# Nanobody design against a Mesorhizobium DUF6894 protein

Target, a DUF6894 domain-containing protein from unclassified Mesorhizobium: MPRFFFDFADAGATYPDTEGTELPNVEAAKAEAATALAEIVRDRSRDGIYRELVVTVRSEIGEILLQVVARFEIATVPANTAPAPGRT

Starting nanobody (VHH): QVQLQESGGGLVQPGGSLRLSCAASGFTSSTYAMSWVRQAPGEGREWVSSIIVDNGVTWYADSVKGRFTIARDNVKNTLYLLMDSLKSDDTAVYYCAKSVLIEEGVFETYWGQGTQVTVSS

Predicted structure:
Amino acid sequence: MPRFFFDFADAGATYPDTEGTELPNVEAAKAEAATALAEIVRDRSRDGIYRELVVTVRSEIGEILLQVVARFEIATVPANTAPAPGRT
Amino acid sequence: QVQLQESGGGLVQPGGSLRLSCAASGFTSSTYAMSWVRQAPGEGREWVSSIIVDNGVTWYADSVKGRFTIARDNVKNTLYLLMDSLKSDDTAVYYCAKSVLIEEGVFETYWGQGTQVTVSS
């Protein structure tokens, strides 16, 4: 089975995957990346107001195959969903 | 078309050092990452190291960690691999690769022709 690597990025910091995971194909690797990212969002949703989290899938020879991106924001908005307040 | 030209390979004794260079030319979509990949005789390709263009983050295969350093000169658009403490197991053709974002979420990889590194006593 091919081995895929799942690099994680949060706020410009990148955490390369050095172990990798054996999966049957790229579609399985995409699903695994999406699952891993969802778990990270769940674990980190309590810590911040805005996050852009990225998992990049690499092949064993270092080719970048795809990315999965989650953008999460806790917004303190006006009660009536009006456009952002006109401060300027 | 993107063209990648490796250089700096050669014959070196165990424990020696080499610096590989990869000059990138051509005009294409934004480059996401650049990498070094090697292939020993009769073997498959083995990833060595990568660098993310935008933030300069690097990472390495366990087999070369602590001995090899990847670096990029943004002005010259040149990728380097500084190889120290070379071993016979490092003998291979070294390829430069460039990962380019061509559409949202879609990547294409461009390869050089390779440069030979031979570590022999």
């Amino acid at each position: 089975m091919p081995r895929f690597f799942f690099d994680f990025a949060d706020a410009g910091a990148t955490y390369p995957d050095t172990e990798g995971t054996e999966l049957p194909n790229v579609e399985a690797a995409k699903a695994e990346a999406a699952t891993a990212l969802a778990e990270i969002v769940r674990d980190r949703s309590r810590d911040g107001i805005y996050r852009e989290l990225v998992v990049t899938v690499r092949s064993e020879i270092g080719e970048i195959l795809l990315q999965v991106v989650a953008r999460f924001e806790i917004a303190t908005v006006p009660a009536n969903t009006a456009p952002a307040p006109g401060r300027t | 078309q993107v063209q990648l030209q490796e250089s700096g390979g050669g014959l070196v004794q165990p424990g020696g050092s080499l610096r590989l260079s990869c000059a990138a030319s051509g005009f294409t979509s934004s480059t996401y990452a650049m990498s070094w990949v090697r292939q020993a005789p009769g073997e498959g390709r083995e990833w060595v190291s990568s660098i993310i263009v935008d933030n300069g983050v690097t990472w390495y295969a366990d087999s070369v960690k602590g001995r090899f350093t990847i670096a990029r000169d943004n002005v010259k658009n040149t990728l380097y691999l500084l190889m120290d403490s070379l071993k016979s197991d490092d003998t291979a053709v070294y390829y430069c690769a460039k990962s380019v974002l061509i559409e949202e979420g879609v990547f294409e990889t461009y390869w050089g022709q390779g440069t030979q590194v031979t570590v022999s006593s």

The site centres on target residues 61 to 67, a loop and strand where hydrophobic Ile61, Ile64 and Leu66 lie among polar Glu63 and Gln67. Target Asp7, Thr14, Pro16, Thr56 and Arg58 form a more polar patch. The binder initially covers the first stretch with CDR3, Tyr32 and framework residues Arg45, Trp47 and Trp111, and the polar patch mainly with CDR2.

Every structure and change in binding here is computed, not measured. Numbering runs sequentially along each chain and follows no antibody scheme. Each trial mutates the template, the best design so far, and residues are the binder's unless marked as the target's.

## Trial 1: Asn55Tyr, Val57Ile, Thr109Tyr

With tyrosine in place of both Asn55 and Thr109, and isoleucine in place of Val57, the predicted interaction is greatly weakened. In the template, CDR2 residues Asn55 and Val57 lie by target Thr14, and Thr109 in CDR3 meets target Glu63. Larger side chains may crowd these spots, but the variant has no reliable pose to confirm it.

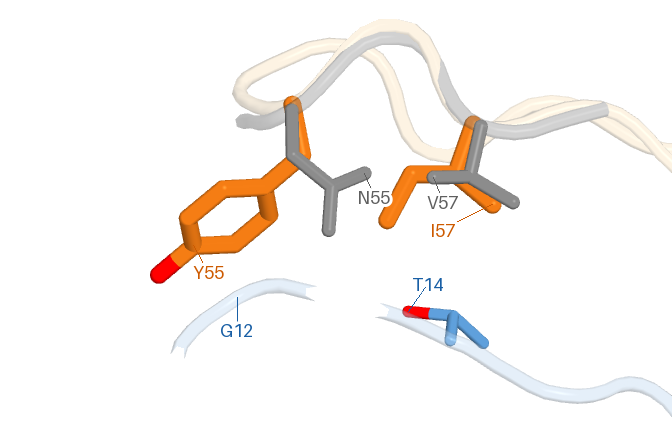
Asn55Tyr and Val57Ile overlaid on the template pose by target Gly12 and Thr14, with old side chains gray, new ones orange and target residues blue. Throughout, dashed lines are the polar contacts of just the one model drawn; a bond that most other predictions lack is treated as absent in the text.

## Trial 2: Asn55Thr, Val57Ser, Trp59Arg

When the template takes threonine in place of Asn55, serine in place of Val57 and arginine in place of Trp59, predicted binding declines sharply. Trp59 in CDR2 spans target Asp7, Pro16 and Arg58. Losing that broad ring is a plausible cause, though the variant cannot be placed with confidence.

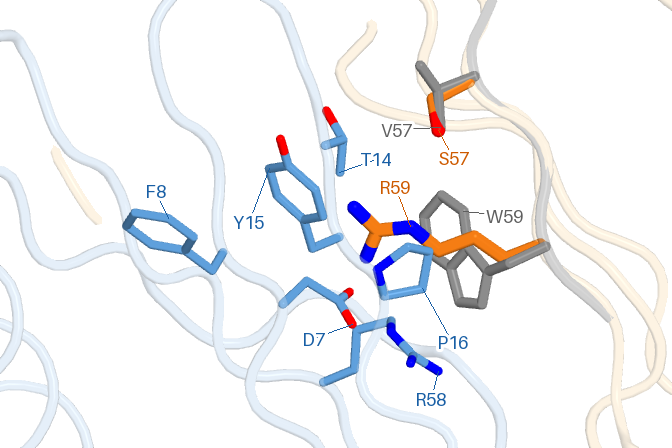
Trp59Arg and Val57Ser overlaid near target Asp7, Thr14, Pro16 and Arg58.

## Trial 3: Tyr32Trp, Ser35Glu, Phe107His, Thr109Arg

With tryptophan in place of Tyr32, glutamate in place of Ser35, histidine in place of Phe107 and arginine in place of Thr109, the interface is expected to become much weaker. Tyr32 in CDR1 hydrogen-bonds to target Thr56 and Gln67, while Phe107 in CDR3 covers target Ile64, Leu66 and Gln67. The new contacts are unknown, but polar histidine probably suits that largely hydrophobic surface poorly.

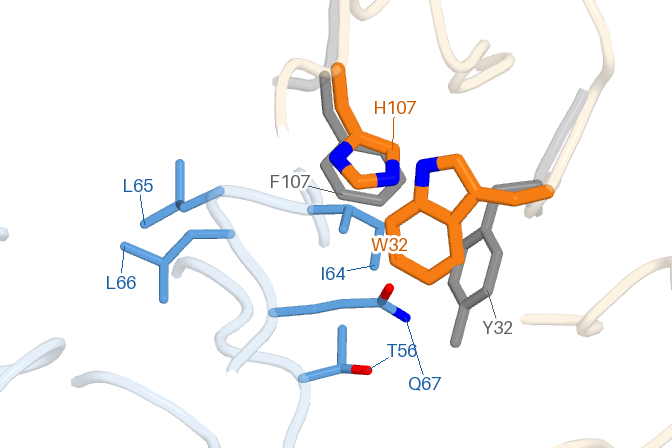
Tyr32Trp and Phe107His overlaid near target Thr56, Ile64, Leu66 and Gln67.

## Trial 4: Tyr32His, Ile52Thr, Phe107Leu, Thr109Lys

In the variant with histidine in place of Tyr32, threonine in place of Ile52, leucine in place of Phe107 and lysine in place of Thr109, the modelled interaction is far weaker. Both rings resting on target Ile64 give way to smaller side chains, which may cover it less well. No dependable pose emerges.

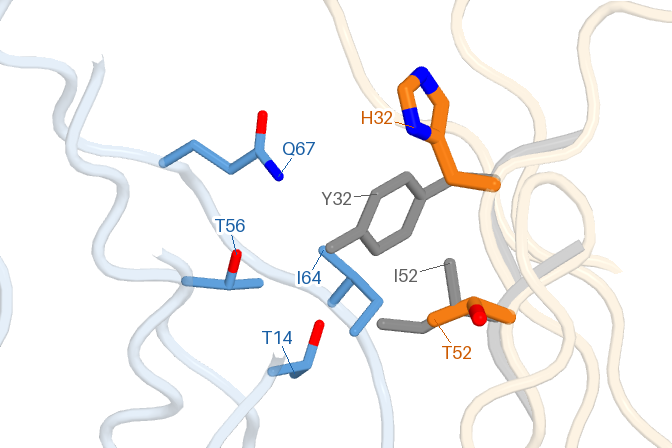
Tyr32His and Ile52Thr overlaid near target Thr14, Thr56, Ile64 and Gln67.

## Trial 5: Ser35Leu, Asn55Tyr, Phe107His

When leucine is introduced in place of Ser35, tyrosine in place of Asn55 and histidine in place of Phe107, predicted binding declines. Ser35 and Asn55 only graze the target, so Phe107 has the most contact to lose. The variant's placement is uncertain, and added bulk could also matter.

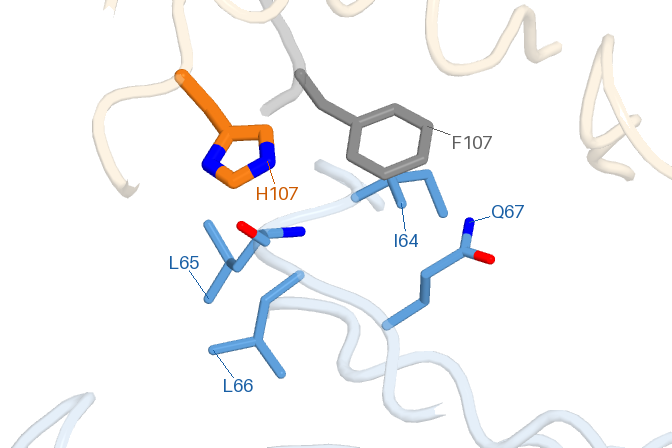
Phe107His beside target Ile64 through Gln67.

## Trial 6: Val57Leu, Trp59Tyr, Phe107Tyr, Thr109Tyr

With leucine in place of Val57 and tyrosine in place of Trp59, Phe107 and Thr109, the interface is predicted to become weaker. Positions 59 and 107, which face target Pro16 and Leu66 respectively, stay aromatic. Ring shape or polarity may matter, but the new geometry is unresolved.

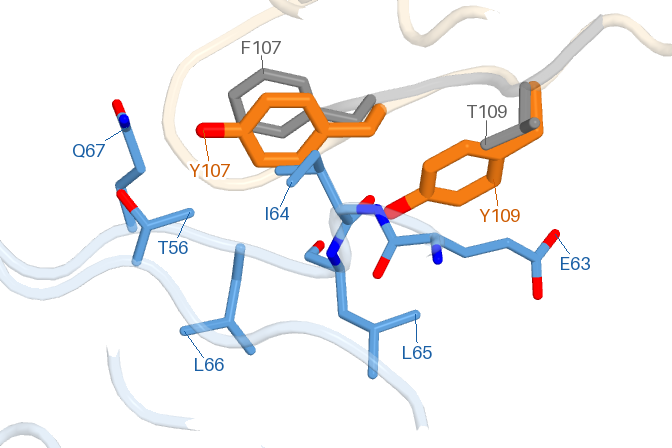
Phe107Tyr and Thr109Tyr overlaid near target Glu63 through Gln67.

## Trial 7: Tyr32Gln, Val57Ile, Leu101Glu, Val106Arg

In the variant with glutamine in place of Tyr32, isoleucine in place of Val57, glutamate in place of Leu101 and arginine in place of Val106, the predicted interaction is greatly strengthened. This becomes the template.

The mutated residues' own contacts explain little. Gln32 gives up the tyrosine's hydrogen bonds, and neither it nor Glu101 touches the target steadily. Position 57 moves from target Thr14 to target Ala9, and Arg106 brushes target Leu65.

The whole binder shifts, however. Val37 reaches target Gly62, and Trp47 trades target Ile61 for target Arg58. Trp59 leaves that arginine and hydrogen-bonds to the backbone of target Phe8. The gain may come from this reseating, and no single mutation can be credited.

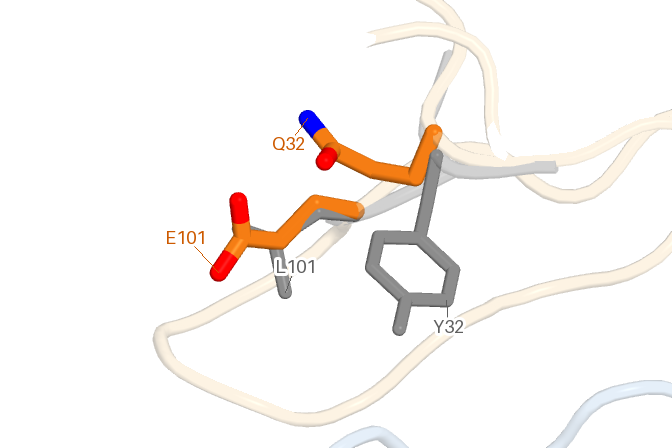
Tyr32Gln and Leu101Glu, with the old binder laid onto the new pose and no target residue near enough to draw.

## Trial 8: Ile57Tyr, Trp59Asp, Thr109Arg

When the new template takes tyrosine in place of Ile57, aspartate in place of Trp59 and arginine in place of Thr109, computed binding declines. The binder adopts a different pose, with Tyr57 against target Ile64 and Gln67. Salt bridges join Asp59 to target Arg58 and Arg109 to target Glu63. These apparently fail to repay the loss of the tryptophan's hydrogen bond and its spread across target Asp7, Phe8, Ala9, Pro16 and Thr56.

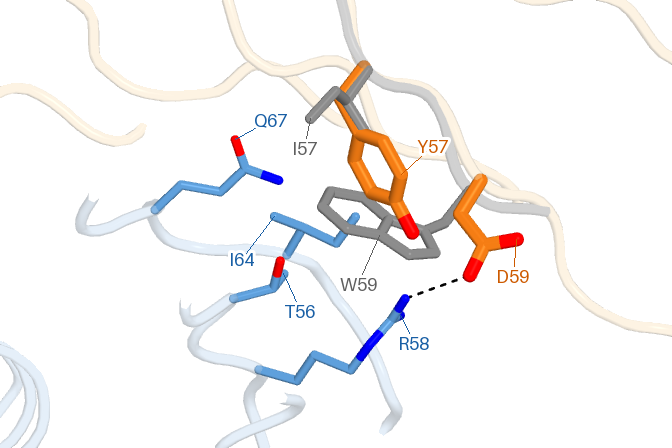
Trp59Asp and Ile57Tyr near target Arg58, Ile64 and Gln67, with the old binder laid onto the new pose.

## Trial 9: Ser35Phe, Ile52Gln, Phe107Met

With phenylalanine in place of Ser35, glutamine in place of Ile52 and methionine in place of Phe107, the interface is expected to become much weaker. Phe107 now lies along target Ile64 through Gln67, its backbone hydrogen-bonded to that of target Leu65. Flexible methionine may support this less well, though no trustworthy pose shows it.

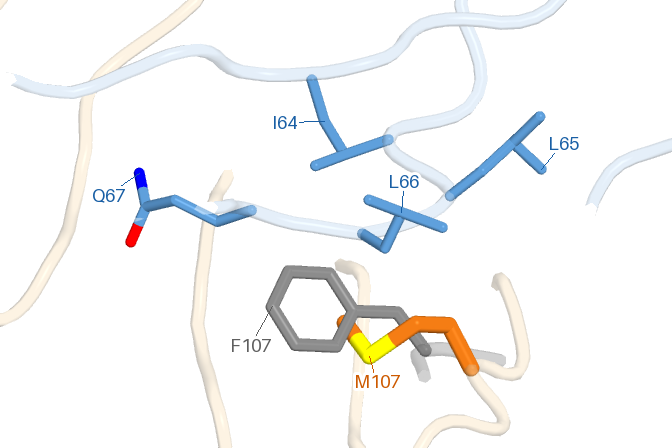
Phe107Met beside target Ile64 through Gln67.

## Trial 10: Ser50Gly, Ile57Asp, Arg106Lys, Phe107Met

In the variant with glycine in place of Ser50, aspartate in place of Ile57, lysine in place of Arg106 and methionine in place of Phe107, the modelled interaction is severely weakened. The ring at 107 goes again, and a charge replaces the hydrophobic partner of target Ala9. With the pose undetermined, either could contribute.

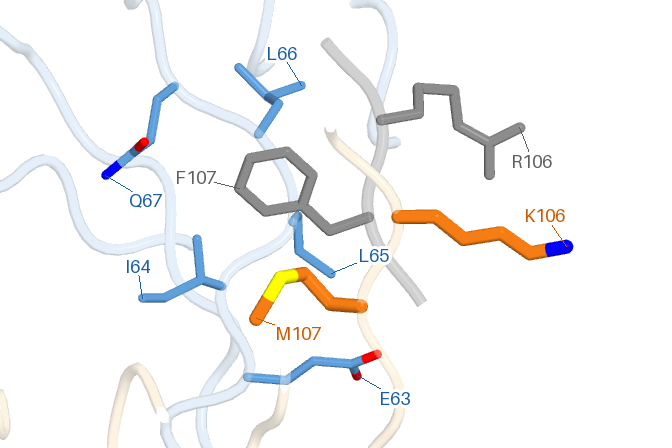
Phe107Met and Arg106Lys beside target Glu63 through Gln67.

## Trial 11: Thr58Leu, Trp59Gly, Ser99Val, Phe107Ile

When leucine is introduced in place of Thr58, glycine in place of Trp59, valine in place of Ser99 and isoleucine in place of Phe107, predicted binding falls steeply. Thr58 and Ser99 make only marginal contact. Removing a large aromatic from each half of the site more likely explains why no clear pose is found.

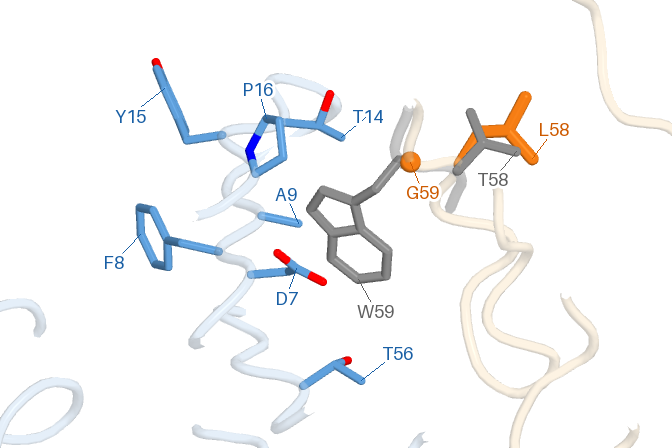
Trp59Gly and Thr58Leu overlaid near target Asp7, Phe8, Thr14 and Pro16.

## Trial 12: Ala33Arg, Ser35Arg, Ser99Arg, Phe107Tyr

With arginine in place of Ala33, Ser35 and Ser99, and tyrosine in place of Phe107, the interface is predicted to become far weaker. The three small residues border target Ile64. Clustered arginines would probably repel one another and suit that nonpolar side chain badly, although their positions remain unclear.

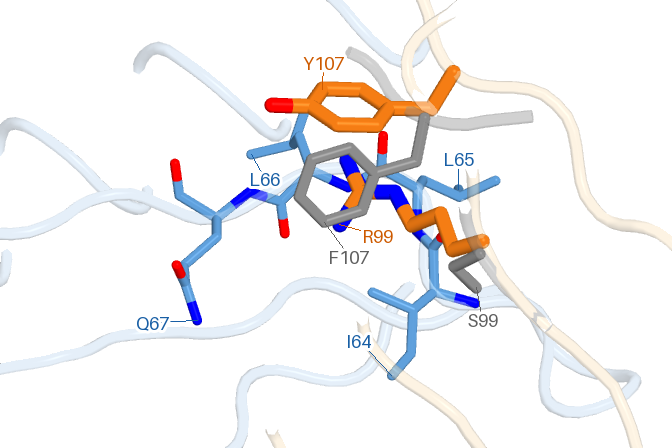
Phe107Tyr and Ser99Arg overlaid near target Ile64 through Gln67.

## Trial 13: Ala33Phe, Ser50Tyr, Ile52His

In the variant with phenylalanine in place of Ala33, tyrosine in place of Ser50 and histidine in place of Ile52, the predicted interaction is strengthened. All three mutations join the template.

Ala33 in CDR1 and Ser50 in CDR2 scarcely reach target Ile64, whereas both new rings rest on it. Phe33 also meets target Gln67, which His52 only skims. Tyr50 lies against target Arg58 and hydrogen-bonds to target Asp7, so it serves both nonpolar and polar neighbours. Filling this space seems to outweigh the loss of the Val37 and Ile57 contacts and the Trp59 hydrogen bond gained in trial 7, though the mutations are not tested separately.

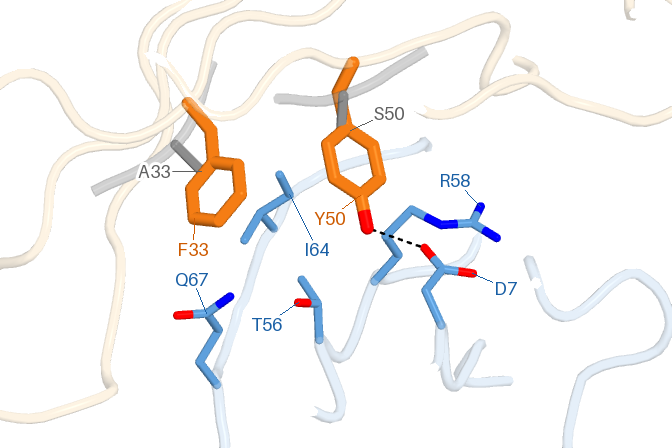
Ser50Tyr and Ala33Phe beside target Asp7, Arg58, Ile64 and Gln67.

## Trial 14: Ser29Gly, Gln32Ile, Phe33Glu, Tyr50Ser

When this template takes glycine in place of Ser29, isoleucine in place of Gln32, glutamate in place of Phe33 and serine in place of Tyr50, computed binding drops sharply. No convincing pose remains. Ser29 and Gln32 have no lasting target contact, so stripping two rings from target Ile64 is the likelier cause.

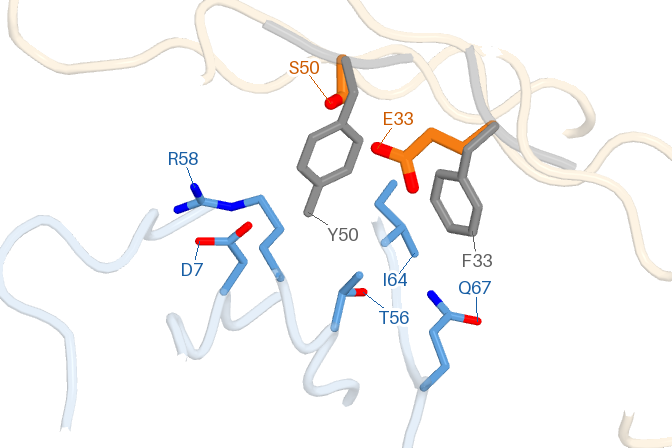
Phe33Glu and Tyr50Ser overlaid near target Asp7, Arg58, Ile64 and Gln67.

## Trial 15: Ser99Gly, Gly105Tyr, Phe107Met

With glycine in place of Ser99, tyrosine in place of Gly105 and methionine in place of Phe107, the interface is expected to become much weaker. In the template, backbone hydrogen bonds pair Gly105 with target Gln67 and Phe107 with target Leu65. The pairing may need glycine's conformational freedom, but the variant's structure is too uncertain to tell.

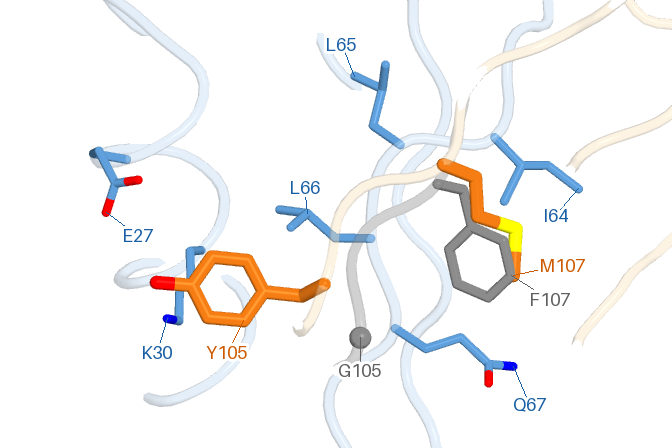
Phe107Met and Gly105Tyr overlaid near target Glu27, Leu65 and Gln67.

## Trial 16: Ile57Tyr, Ser99Glu, Thr109Lys

In the variant with tyrosine in place of Ile57, glutamate in place of Ser99 and lysine in place of Thr109, the modelled interaction is greatly weakened. The main aromatics remain, yet the binder cannot be reliably positioned. Burying glutamate beside target Ile64 may cost more than lysine could gain near target Glu63.

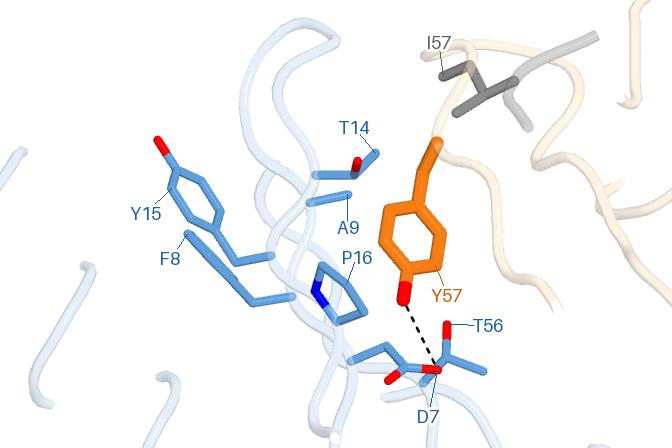
Ile57Tyr beside target Ala9, Thr14 and Pro16.

## Trial 17: Tyr50Phe, Ile57Pro, Gly105Ala, Thr109Arg

When phenylalanine is introduced in place of Tyr50, proline in place of Ile57, alanine in place of Gly105 and arginine in place of Thr109, predicted binding declines steeply. Phenylalanine lacks the hydroxyl for bonding to target Asp7, and proline and alanine could strain their loops. Without a credible pose, these remain inferences.

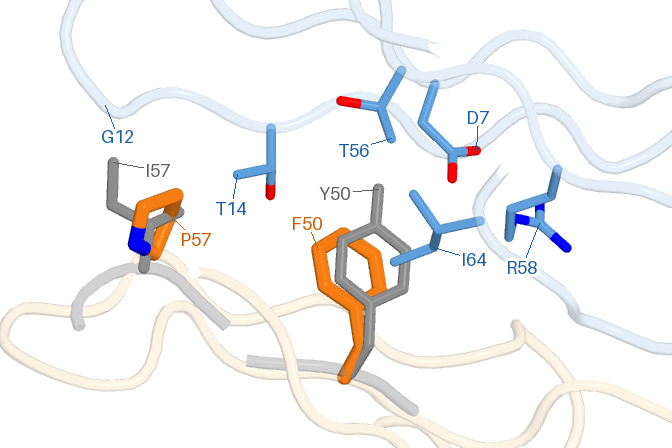
Tyr50Phe and Ile57Pro overlaid near target Asp7, Thr14, Arg58 and Ile64.

## Trial 18: Tyr50Phe, Ser99Asp, Phe107Val, Thr109Ala

With phenylalanine in place of Tyr50, aspartate in place of Ser99, valine in place of Phe107 and alanine in place of Thr109, the interface is predicted to become far weaker. The hydroxyl goes again, two CDR3 contact residues shrink and a charge appears at a position bordering target Ile64. Any could matter, and the new contacts are unresolved.

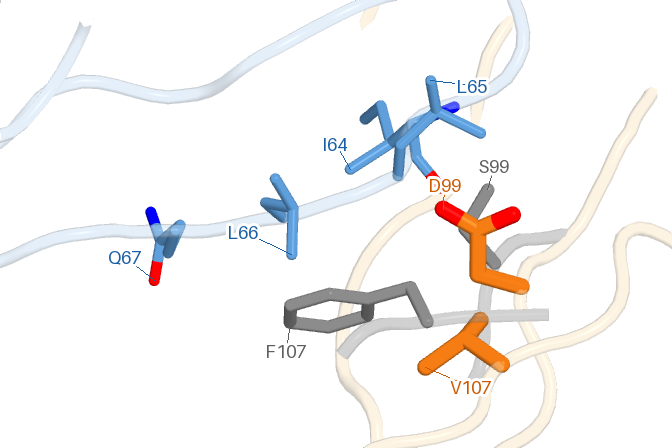
Phe107Val and Ser99Asp overlaid near target Ile64 through Gln67.

## Trial 19: Ser35Trp, Trp59Lys, Ser99Trp, Arg106Lys

In the variant with tryptophan in place of Ser35 and Ser99, and lysine in place of Trp59 and Arg106, the computed interaction is severely weakened. Its placement is doubtful. Two tryptophans may overfill the space around target Ile64, while lysine is unlikely to match the ring's coverage of target Phe8, Ala9 and Pro16.

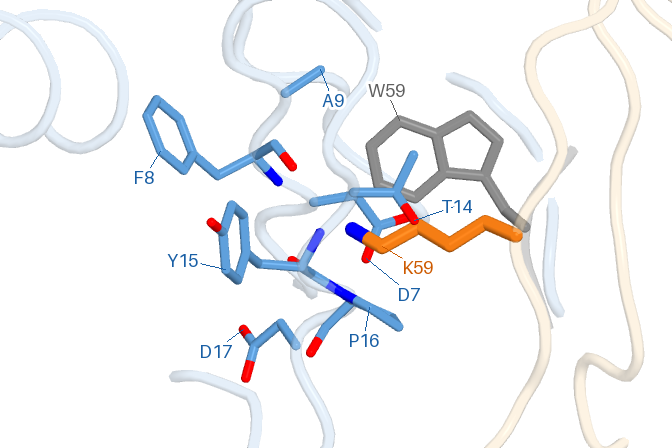
Trp59Lys overlaid near target Asp7, Phe8, Ala9 and Pro16.

## The best design and what the target wants

The best design, from trial 13: QVQLQESGGGLVQPGGSLRLSCAASGFTSSTQFMSWVRQAPGEGREWVSYIHVDNGITWYADSVKGRFTIARDNVKNTLYLLMDSLKSDDTAVYYCAKSVEIEEGRFETYWGQGTQVTVSS

It carries Gln32, Ile57, Glu101 and Arg106 from trial 7, plus Phe33, Tyr50 and His52. Its interface is confidently modelled, and its predicted binding is far better than the starting nanobody's.

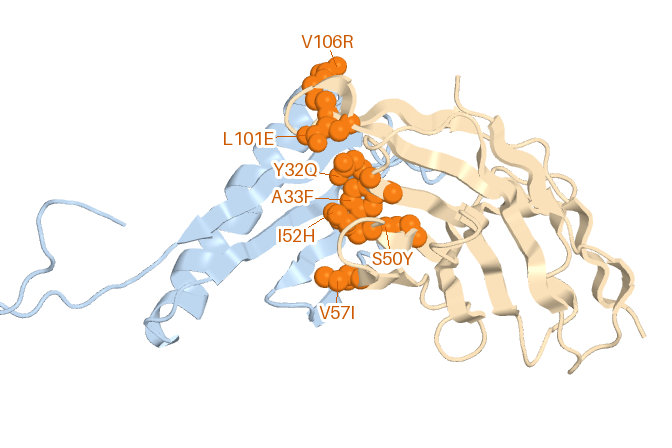
The final complex, with the target pale blue, the binder pale orange and side chains that differ from the start as orange spheres.

The predictions favor aromatic rings around target Ile64, supplied by Phe33, Tyr50 and Phe107, with the tyrosine also hydrogen-bonding to target Asp7. They favor a broad tryptophan at 59 over target Asp7, Phe8, Ala9, Thr14 and Pro16, and a CDR3 backbone paired with the target strand through Gly105 and Phe107. Around this core, Arg45 meets target Ile61, Trp47 meets target Arg58 and Gly62, Asp62 meets target Thr18, and Thr109 and Trp111 share target Glu63.

They disfavor replacing Trp59 or Phe107, even with similar residues, enlarging the serines at 35 and 99, and placing charge beside target Ile64. Lysine or arginine at 109 appears only in designs predicted to bind less well, despite the nearby target glutamate. Because every trial combines mutations, these preferences are patterns across variants and not isolated effects.